# Changing a minibinder's side chains against a Pseudomonas response regulator

The target was a putative two-component system response regulator from Pseudomonas.

Target sequence: MPTLESASATPPTAVLCEDEELVRELVRDVLEMEGFSVASFSTADAGWDYLQNHLNEVVLLVSDICMPGRLNGIDLARLAASACPELHVVLSSAYCAGADLPRRDHSFFLSKPWKLEHLIQVCHKTMKELKSKGGS

Starting binder sequence: SDAMEQYVEFLYDELADAAREVLGEEDEEELEEVAEEIYAELLKAAEGGSSRDLIRFYKEYLRELQRRAQ

Here is the predicted structure of the unmutated complex.
């Protein structure tokens, strides 16, 4: 069973929303090294547009809370959770305290400055849960 | 280069904090020596211009610190 399934798998997609280019590039590299295909954006608005059109492949959303545009990261997380309840969401903030985080069972809050260890732990949890759902 | 320097600084802060947790407050001379070593090794990992090399070193070093903490 695992051999047939592994032969056709495409990497699961993480959506990354981060307006600071240096942080975005570093986090993209971390996510790719953890096995995700990464779609990255500088606004929550662009991230939401992508996510709506790729719901079947996105398994992880990583977003700042405070970004320019119409949506902030909390808005994005709420829209994403409504569209894909199984989606794992990581929210981070340097300037906005995350007092109203979306659902705890799939949401993780990381305050800046980040500890990359915590992001990597969420990546491992996401991949582990994908395996348990794909198998029996 | 400017990006790599900022990545080095960011990762250094996290690793130095982790080392302090393992070694404790009473070993300030050892902490200074370890911190200098961490910084030198991060700079060496950054020479290739790849953040992936930095991330790899970060993960390996953090695991080693955790092993020392038992």
């Amino acid at each position: 069973m695992p051999t047939l399934e592994s032969a056709s798998a495409t990497p699961p997609t993480a959506v990354l929303c981060e307006d600071e280019e240096l942080v975005r590039e570093l986090v993209r590299d971390v996510l790719e090294m953890e096995g995700f295909s990464v779609a990255s954006f500088s606004t929550a608005d662009a991230g939401w547009d992508y996510l709506q059109n790729h719901l079947n492949e996105v398994v992880l959303l990583v977003s700042d809370i405070c970004m320019p545009g119409r949506l902030n990261g909390i808005d994005l997380a709420r829209l994403a959770a409504s569209a894909c309840p199984e989606l794992h969401v990581v929210l981070s903030s340097a300037y906005c305290a995350g007092a109203d985080l979306p659902r705890r069972d799939h949401s993780f809050f990381l305050s800046k400055p980040w500890k990359l260890e915590h992001l990597i732990q969420v990546c491992h949890k996401t991949m582990k849960e994908l395996k348990s759902k794909g198998g029996s | 280069s400017d990006a790599m320097e900022q990545y080095v600084e960011f990762l250094y802060d996290e690793l130095a904090d982790a080392a302090r947790e393992v070694l404790g407050e009473e070993d300030e001379e050892e902490l200074e020596e370890v911190a200098e070593e961490i910084y030198a090794e991060l700079l060496k990992a950054a020479e290739g211009g790849s953040s992936r090399d930095l991330i790899r070193f970060y993960k390996e070093y953090l695991r080693e610190l955790q092993r020392r903490a038992q």

All structures and binding outcomes here were computational predictions, not measurements.

## Trial 1: Y7→K/K59→L

In the starting binder, the first parent, Y7 (helix 1) touched target L22 and L26 and hydrogen-bonded to L22's backbone. Binder K59 (helix 3) touched target I120 and salt-bridged E34. For this pair, the predicted binding verdict was unfavorable. The nonpolar contacts survived and K7 paired with target E25, which apparently could not offset the lost hydrogen bond and E34 bridge.

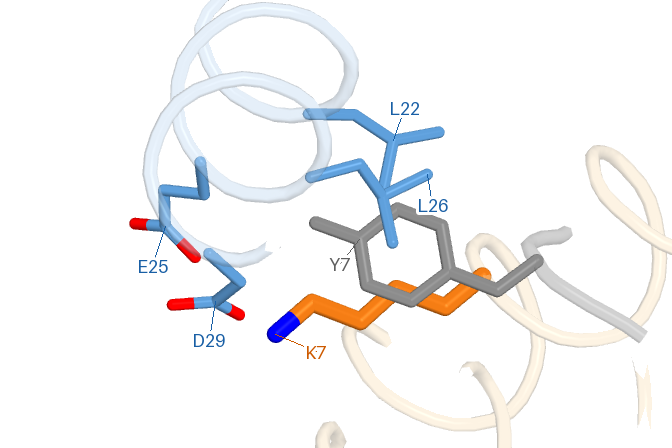
Y7→K (old side chain gray, new orange) with target L22, E25, L26 and D29 (blue). Each close-up shows one of several predicted models, with close polar atoms joined by dashes; the text follows the consensus of the predictions, so the two can differ.

## Trial 2: R52→W/L62→R

On binder helix 3, R52 salt-bridged target E32 and touched M33, while L62 lay against target E117. In summary, the prediction was a large setback. The variant could not be placed reliably, leaving no contacts to explain why.

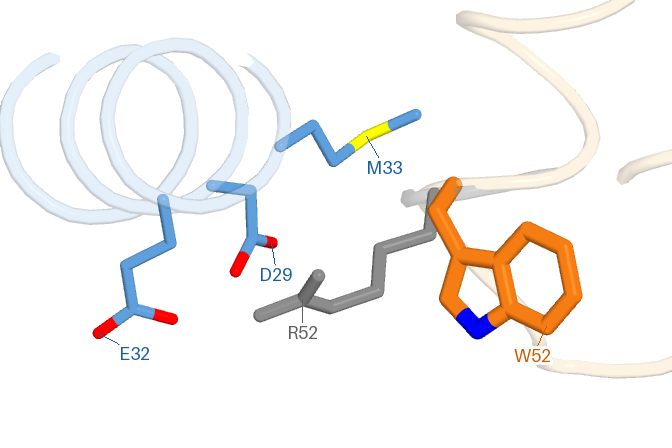
R52→W, overlaid on the parent's pose, with target D29, E32 and M33.

## Trial 3: L62→I

Binder L62, beside target E117, changed alone. This variant was a keeper, predicted to bind better, and became the parent. I62 still met E117, and binder Y58 now rested against that residue too. Isoleucine branches nearer the backbone, which may have improved the local fit.

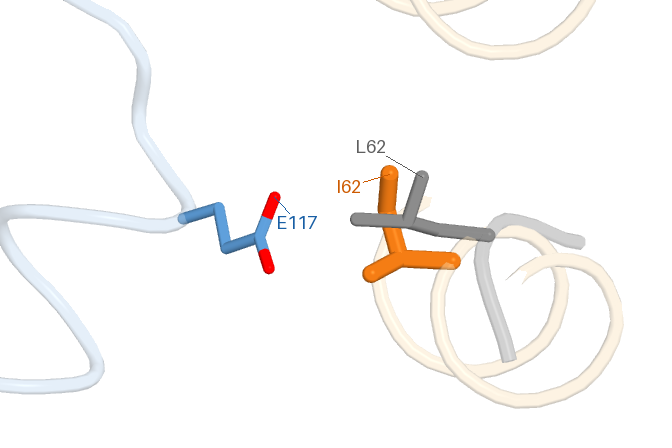
L62→I with target E117.

## Trial 4: F10→I

Binder F10, on helix 1, contacted target L26 and L116. Swapped into the parent, isoleucine left predicted binding about the same and was not kept. I10 only grazed target L22 and L26, suggesting that the ring's contacts were dispensable.

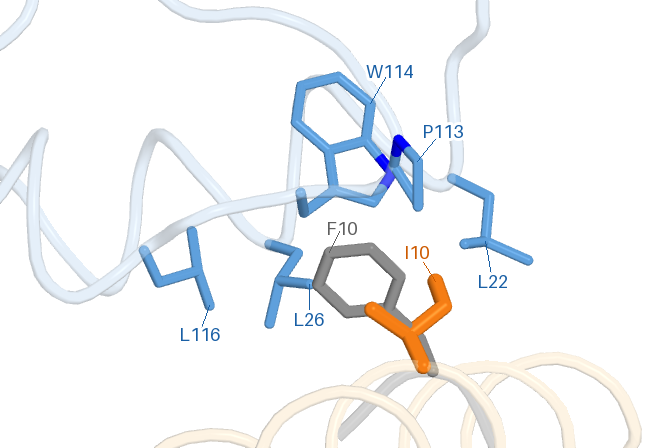
F10→I with target L22, L26, P113, W114 and L116.

## Trial 5: E14→D/R52→T

Binder E14, on helix 1, touched target K115 and hydrogen-bonded to L116's backbone; binder R52 met target E32 and M33. The computed verdict was unfavorable. The shorter side chains kept L116 and M33 but lost K115 and the E32 bridge, and binder Y7 lost its backbone bond. These losses possibly outweighed new contacts from binder F10 and L11 to target V23 and L26, respectively.

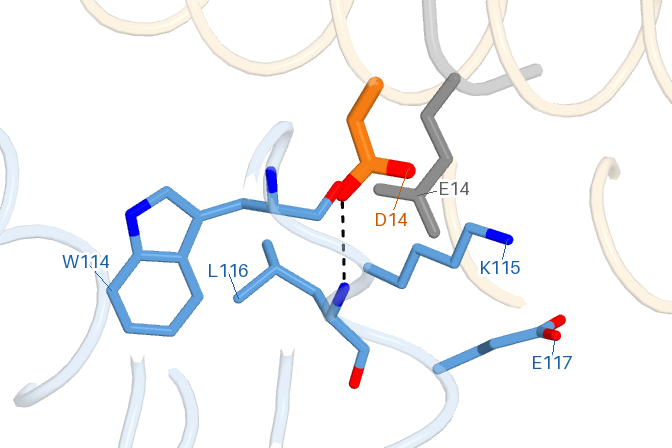
E14→D with target W114, K115, L116 and E117.

## Trial 6: Y7→M/E14→Q

Binder Y7 and E14 hydrogen-bonded to the target backbone at L22 and L116, respectively. Overall, this was a large predicted setback. M7 touched target L22 and E25 but lost L26 and the hydrogen bond. Q14 bonded to the backbone of target W114 and L116, so the missing ring or negative charge may have been responsible.

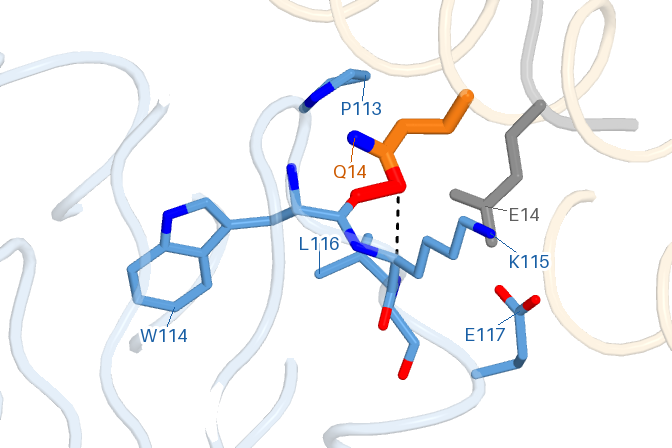
E14→Q with target P113, W114, K115, L116 and E117.

## Trial 7: A3→L/Y7→L

Binder A3, early in helix 1, brushed target L22, while Y7 covered target L22 and L26. The variant was one to drop, predicted to bind far worse. No dependable arrangement emerged, so the cause remained unclear, although leucine cannot supply tyrosine's side-chain hydrogen bond.

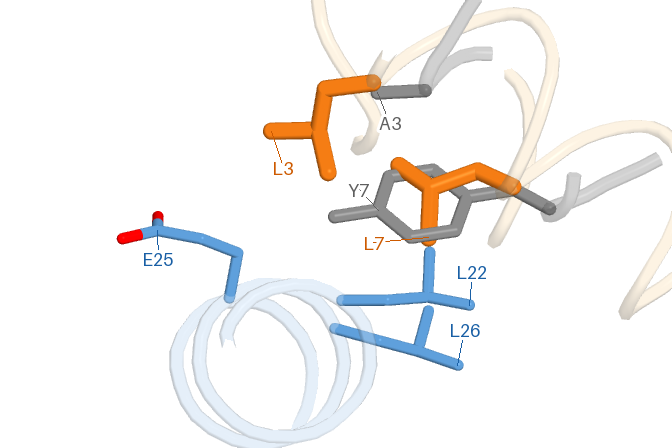
A3→L/Y7→L with target L22, E25 and L26.

## Trial 8: K59→Y

Binder K59 paired with target E34 and leaned on I120. Placed in the parent, tyrosine severely impaired predicted binding. Y59 touched target M33, E34 and I120, but a hydrogen bond replaced the salt bridge, and binder I55, Y58 and I62 lost packing. As with K59→L, removing the positive charge opposite E34 probably hurt.

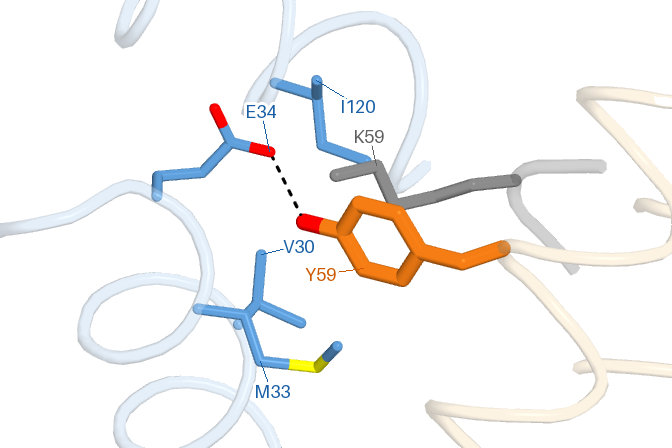
K59→Y with target V30, M33, E34 and I120.

## Trial 9: A3→K/F10→M

Binder A3 scarcely reached target L22, and F10 met target L26 and L116. The predicted verdict was favorable, making this variant the parent. K3 lay against L22 and salt-bridged target E25, M10 retained L26, and binder Y7 gained a bond to L26's backbone. The new charge pair plausibly helped, though neither change was tested alone.

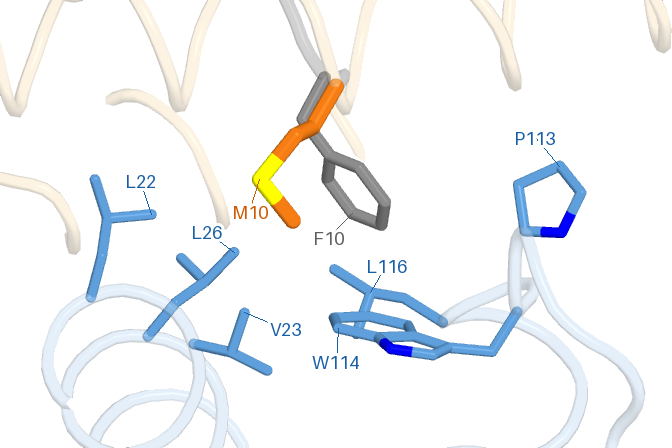
F10→M with target L22, V23, L26, P113, W114 and L116.

## Trial 10: Y61→M/Q66→N

On binder helix 3, Y61 had no lasting target contact, while Q66 hydrogen-bonded to target E117. The prediction amounted to a setback. N66 kept that bond and M61 likewise found no steady partner, so the contacts did not explain the result.

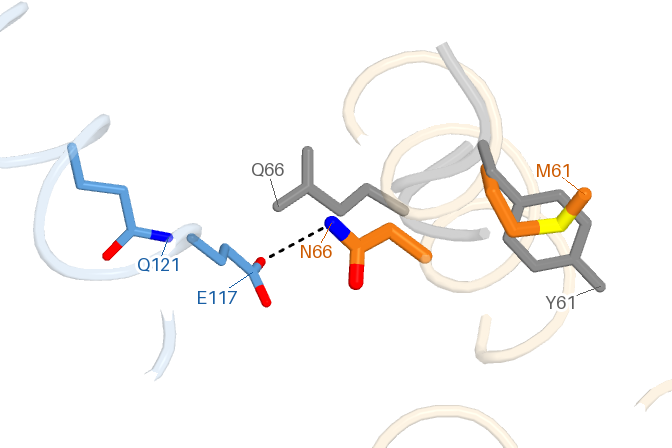
Y61→M/Q66→N with target E117 and Q121.

## Trial 11: E14→D

Binder E14 now touched target K115 and bonded to the backbone of L116 and E117. The variant brought no clear predicted gain or loss, so E14 stayed. D14 lost the E117 bond, but binder D17 formed a salt bridge with K115, perhaps compensating. This cast suspicion on R52→T in trial 5, although the parent differed.

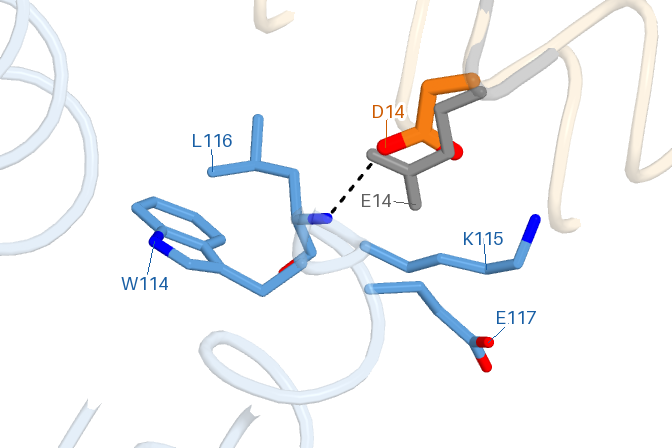
E14→D with target W114, K115, L116 and E117.

## Trial 12: D2→N/Y7→W

Binder D2 had no steady target partner; Y7 touched target L22 and L26 and bonded to their backbones. Introduced together, the changes boosted predicted binding and produced the next parent. W7 kept the L22 bond and lay across target E25 and L26. Binder K3, M10 and E14 gained packing with target E25, V23 and P113, respectively. Tryptophan's broad, hydrogen-donating ring was the likelier contributor, since N2 made no steady contact, but it was not isolated.

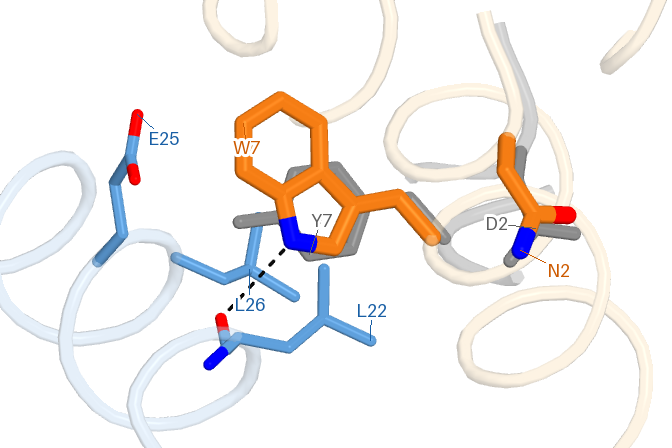
D2→N/Y7→W with target L22, E25 and L26.

## Trial 13: E14→Y/R52→K

Binder E14 nestled against target P113, W114 and K115, bonding to the backbone of K115 and L116. Binder R52 now touched only target M33. In sum, the predicted setback was large. No trustworthy placement resulted; tyrosine may have been too bulky for glutamate's site, but R52→K could also have contributed.

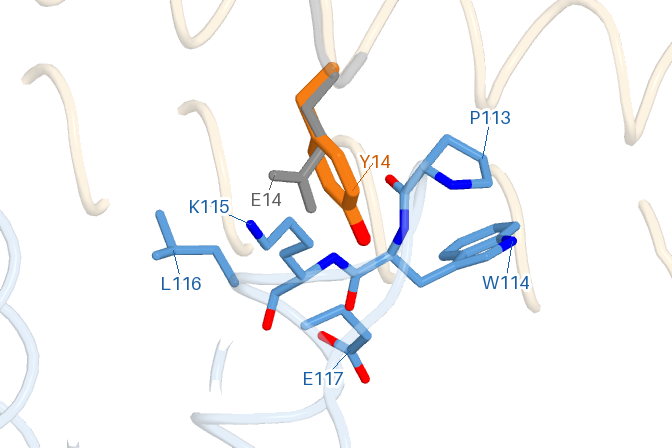
E14→Y, overlaid on the parent's pose, with target P113 through E117.

## Trial 14: L11→M

Binder L11, on helix 1, lightly touched target L26 and L116. This variant was dropped, with weaker predicted binding. M11 settled against L116, but binder E14 lost target P113, W114 and its bond to K115's backbone. Tightening one contact apparently disturbed a more useful neighbor.

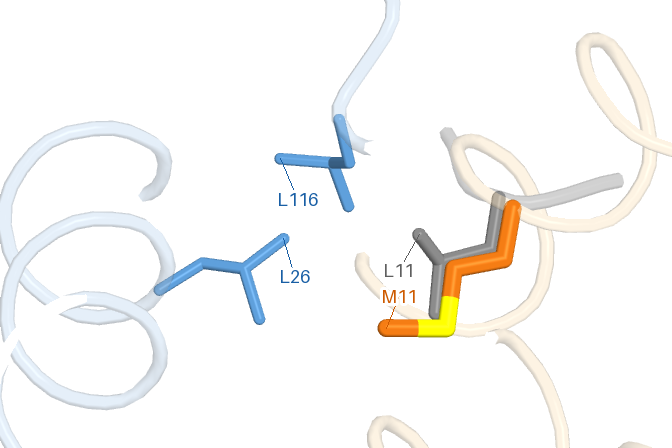
L11→M with target L26 and L116.

## Trial 15: K3→R/Y58→N

Binder K3 touched target L22 and salt-bridged E25. Binder Y58, on helix 3, covered target L116, E117 and I120 and bonded to E117's backbone. In the parent, these changes impaired predicted binding. R3 preserved the bridge, whereas N58 hardly reached L116 and E117, making the lost ring the likelier cause.

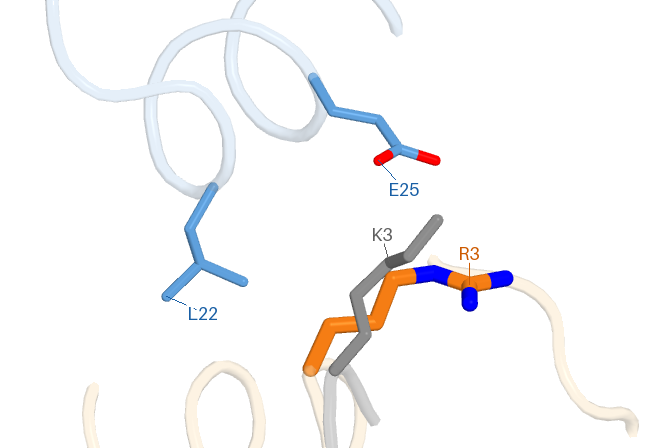
K3→R with target L22 and E25.

## Trial 16: E14→M/D17→E

On binder helix 1, E14 engaged target P113 through L116, and D17 touched P113. The computed binding verdict was unfavorable. M14 met only L116, E17 skimmed P113, and binder A18, E21 and V22 lost contacts with the target's P113–W114 loop. Methionine could not reproduce glutamate's hydrogen bonds, which may have held this stretch in place.

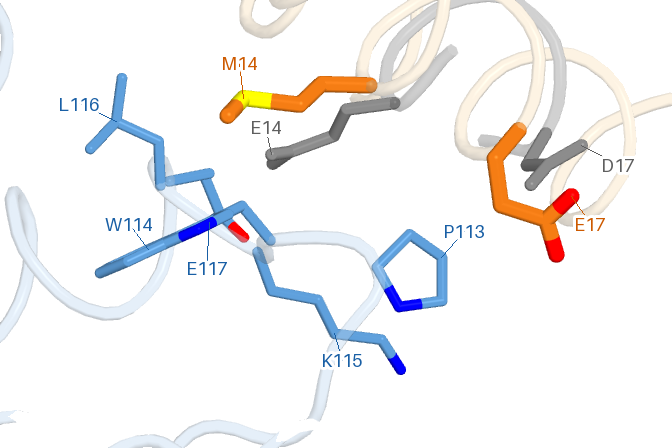
E14→M/D17→E with target P113 through E117.

## Trial 17: Y58→M

Binder Y58 spanned target L116, E117 and I120. Replacing it was a predicted setback. M58 kept only L116 and lost the bond to E117's backbone, while contacts shifted along binder helix 1. Together with Y58→N, this suggested that the site favored a large ring with a hydrogen-bonding tip.

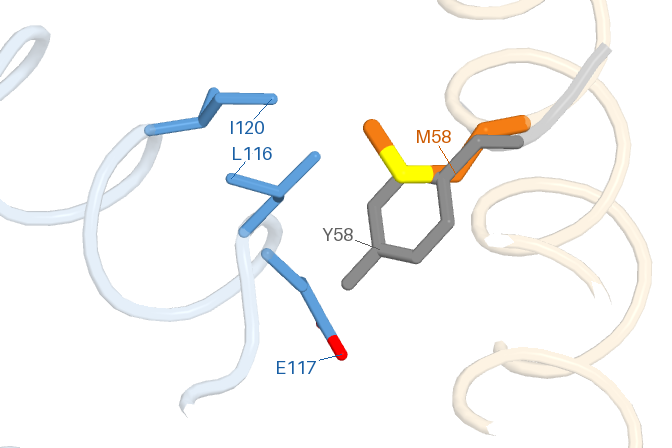
Y58→M with target L116, E117 and I120.

## The resulting design

The best design came from trial 12. It carried D2→N/A3→K/Y7→W/F10→M/L62→I and was predicted to bind far better than the start, with a confidently modeled interface.

Final sequence: SNKMEQWVEMLYDELADAAREVLGEEDEEELEEVAEEIYAELLKAAEGGSSRDLIRFYKEYIRELQRRAQ

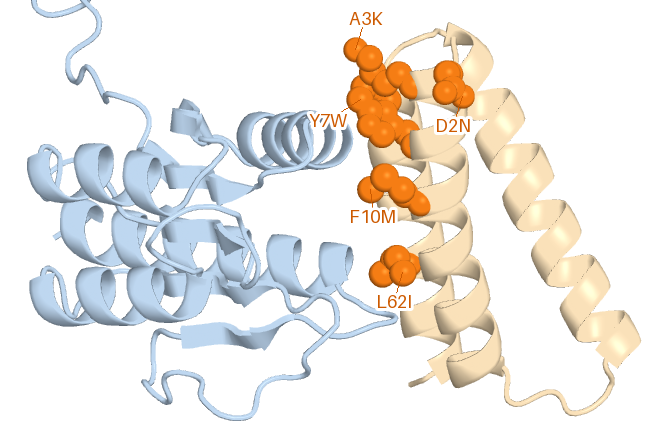
The final complex, with the target pale blue, the binder pale orange and changed side chains as orange spheres.

## What this target wants

On binder helix 1, the predictions favor a positive residue at 3 facing target E25, and a hydrogen-bonding aromatic at 7 beside target L22 and L26, though both lessons come from paired changes. Binder position 14 favors an acid against the target backbone around L116. Position 10 tolerates several hydrophobic side chains, while 11 prefers leucine to methionine.

On binder helix 3, they favor tyrosine at 58 over target L116, E117 and I120, lysine at 59 opposite target E34, and isoleucine at 62 beside target W114 and E117. Binder S51 and I55, never varied, supply a hydrogen bond to target D29 and nonpolar contact with target L26, V30 and M33. Binder R52 and Q66 are worth retaining, although they were replaced only in paired changes.

The predictions argue against removing the binder's rings at 7 and 58, neutralizing its charges at 14 and 59, or adding a contact at the expense of neighboring ones.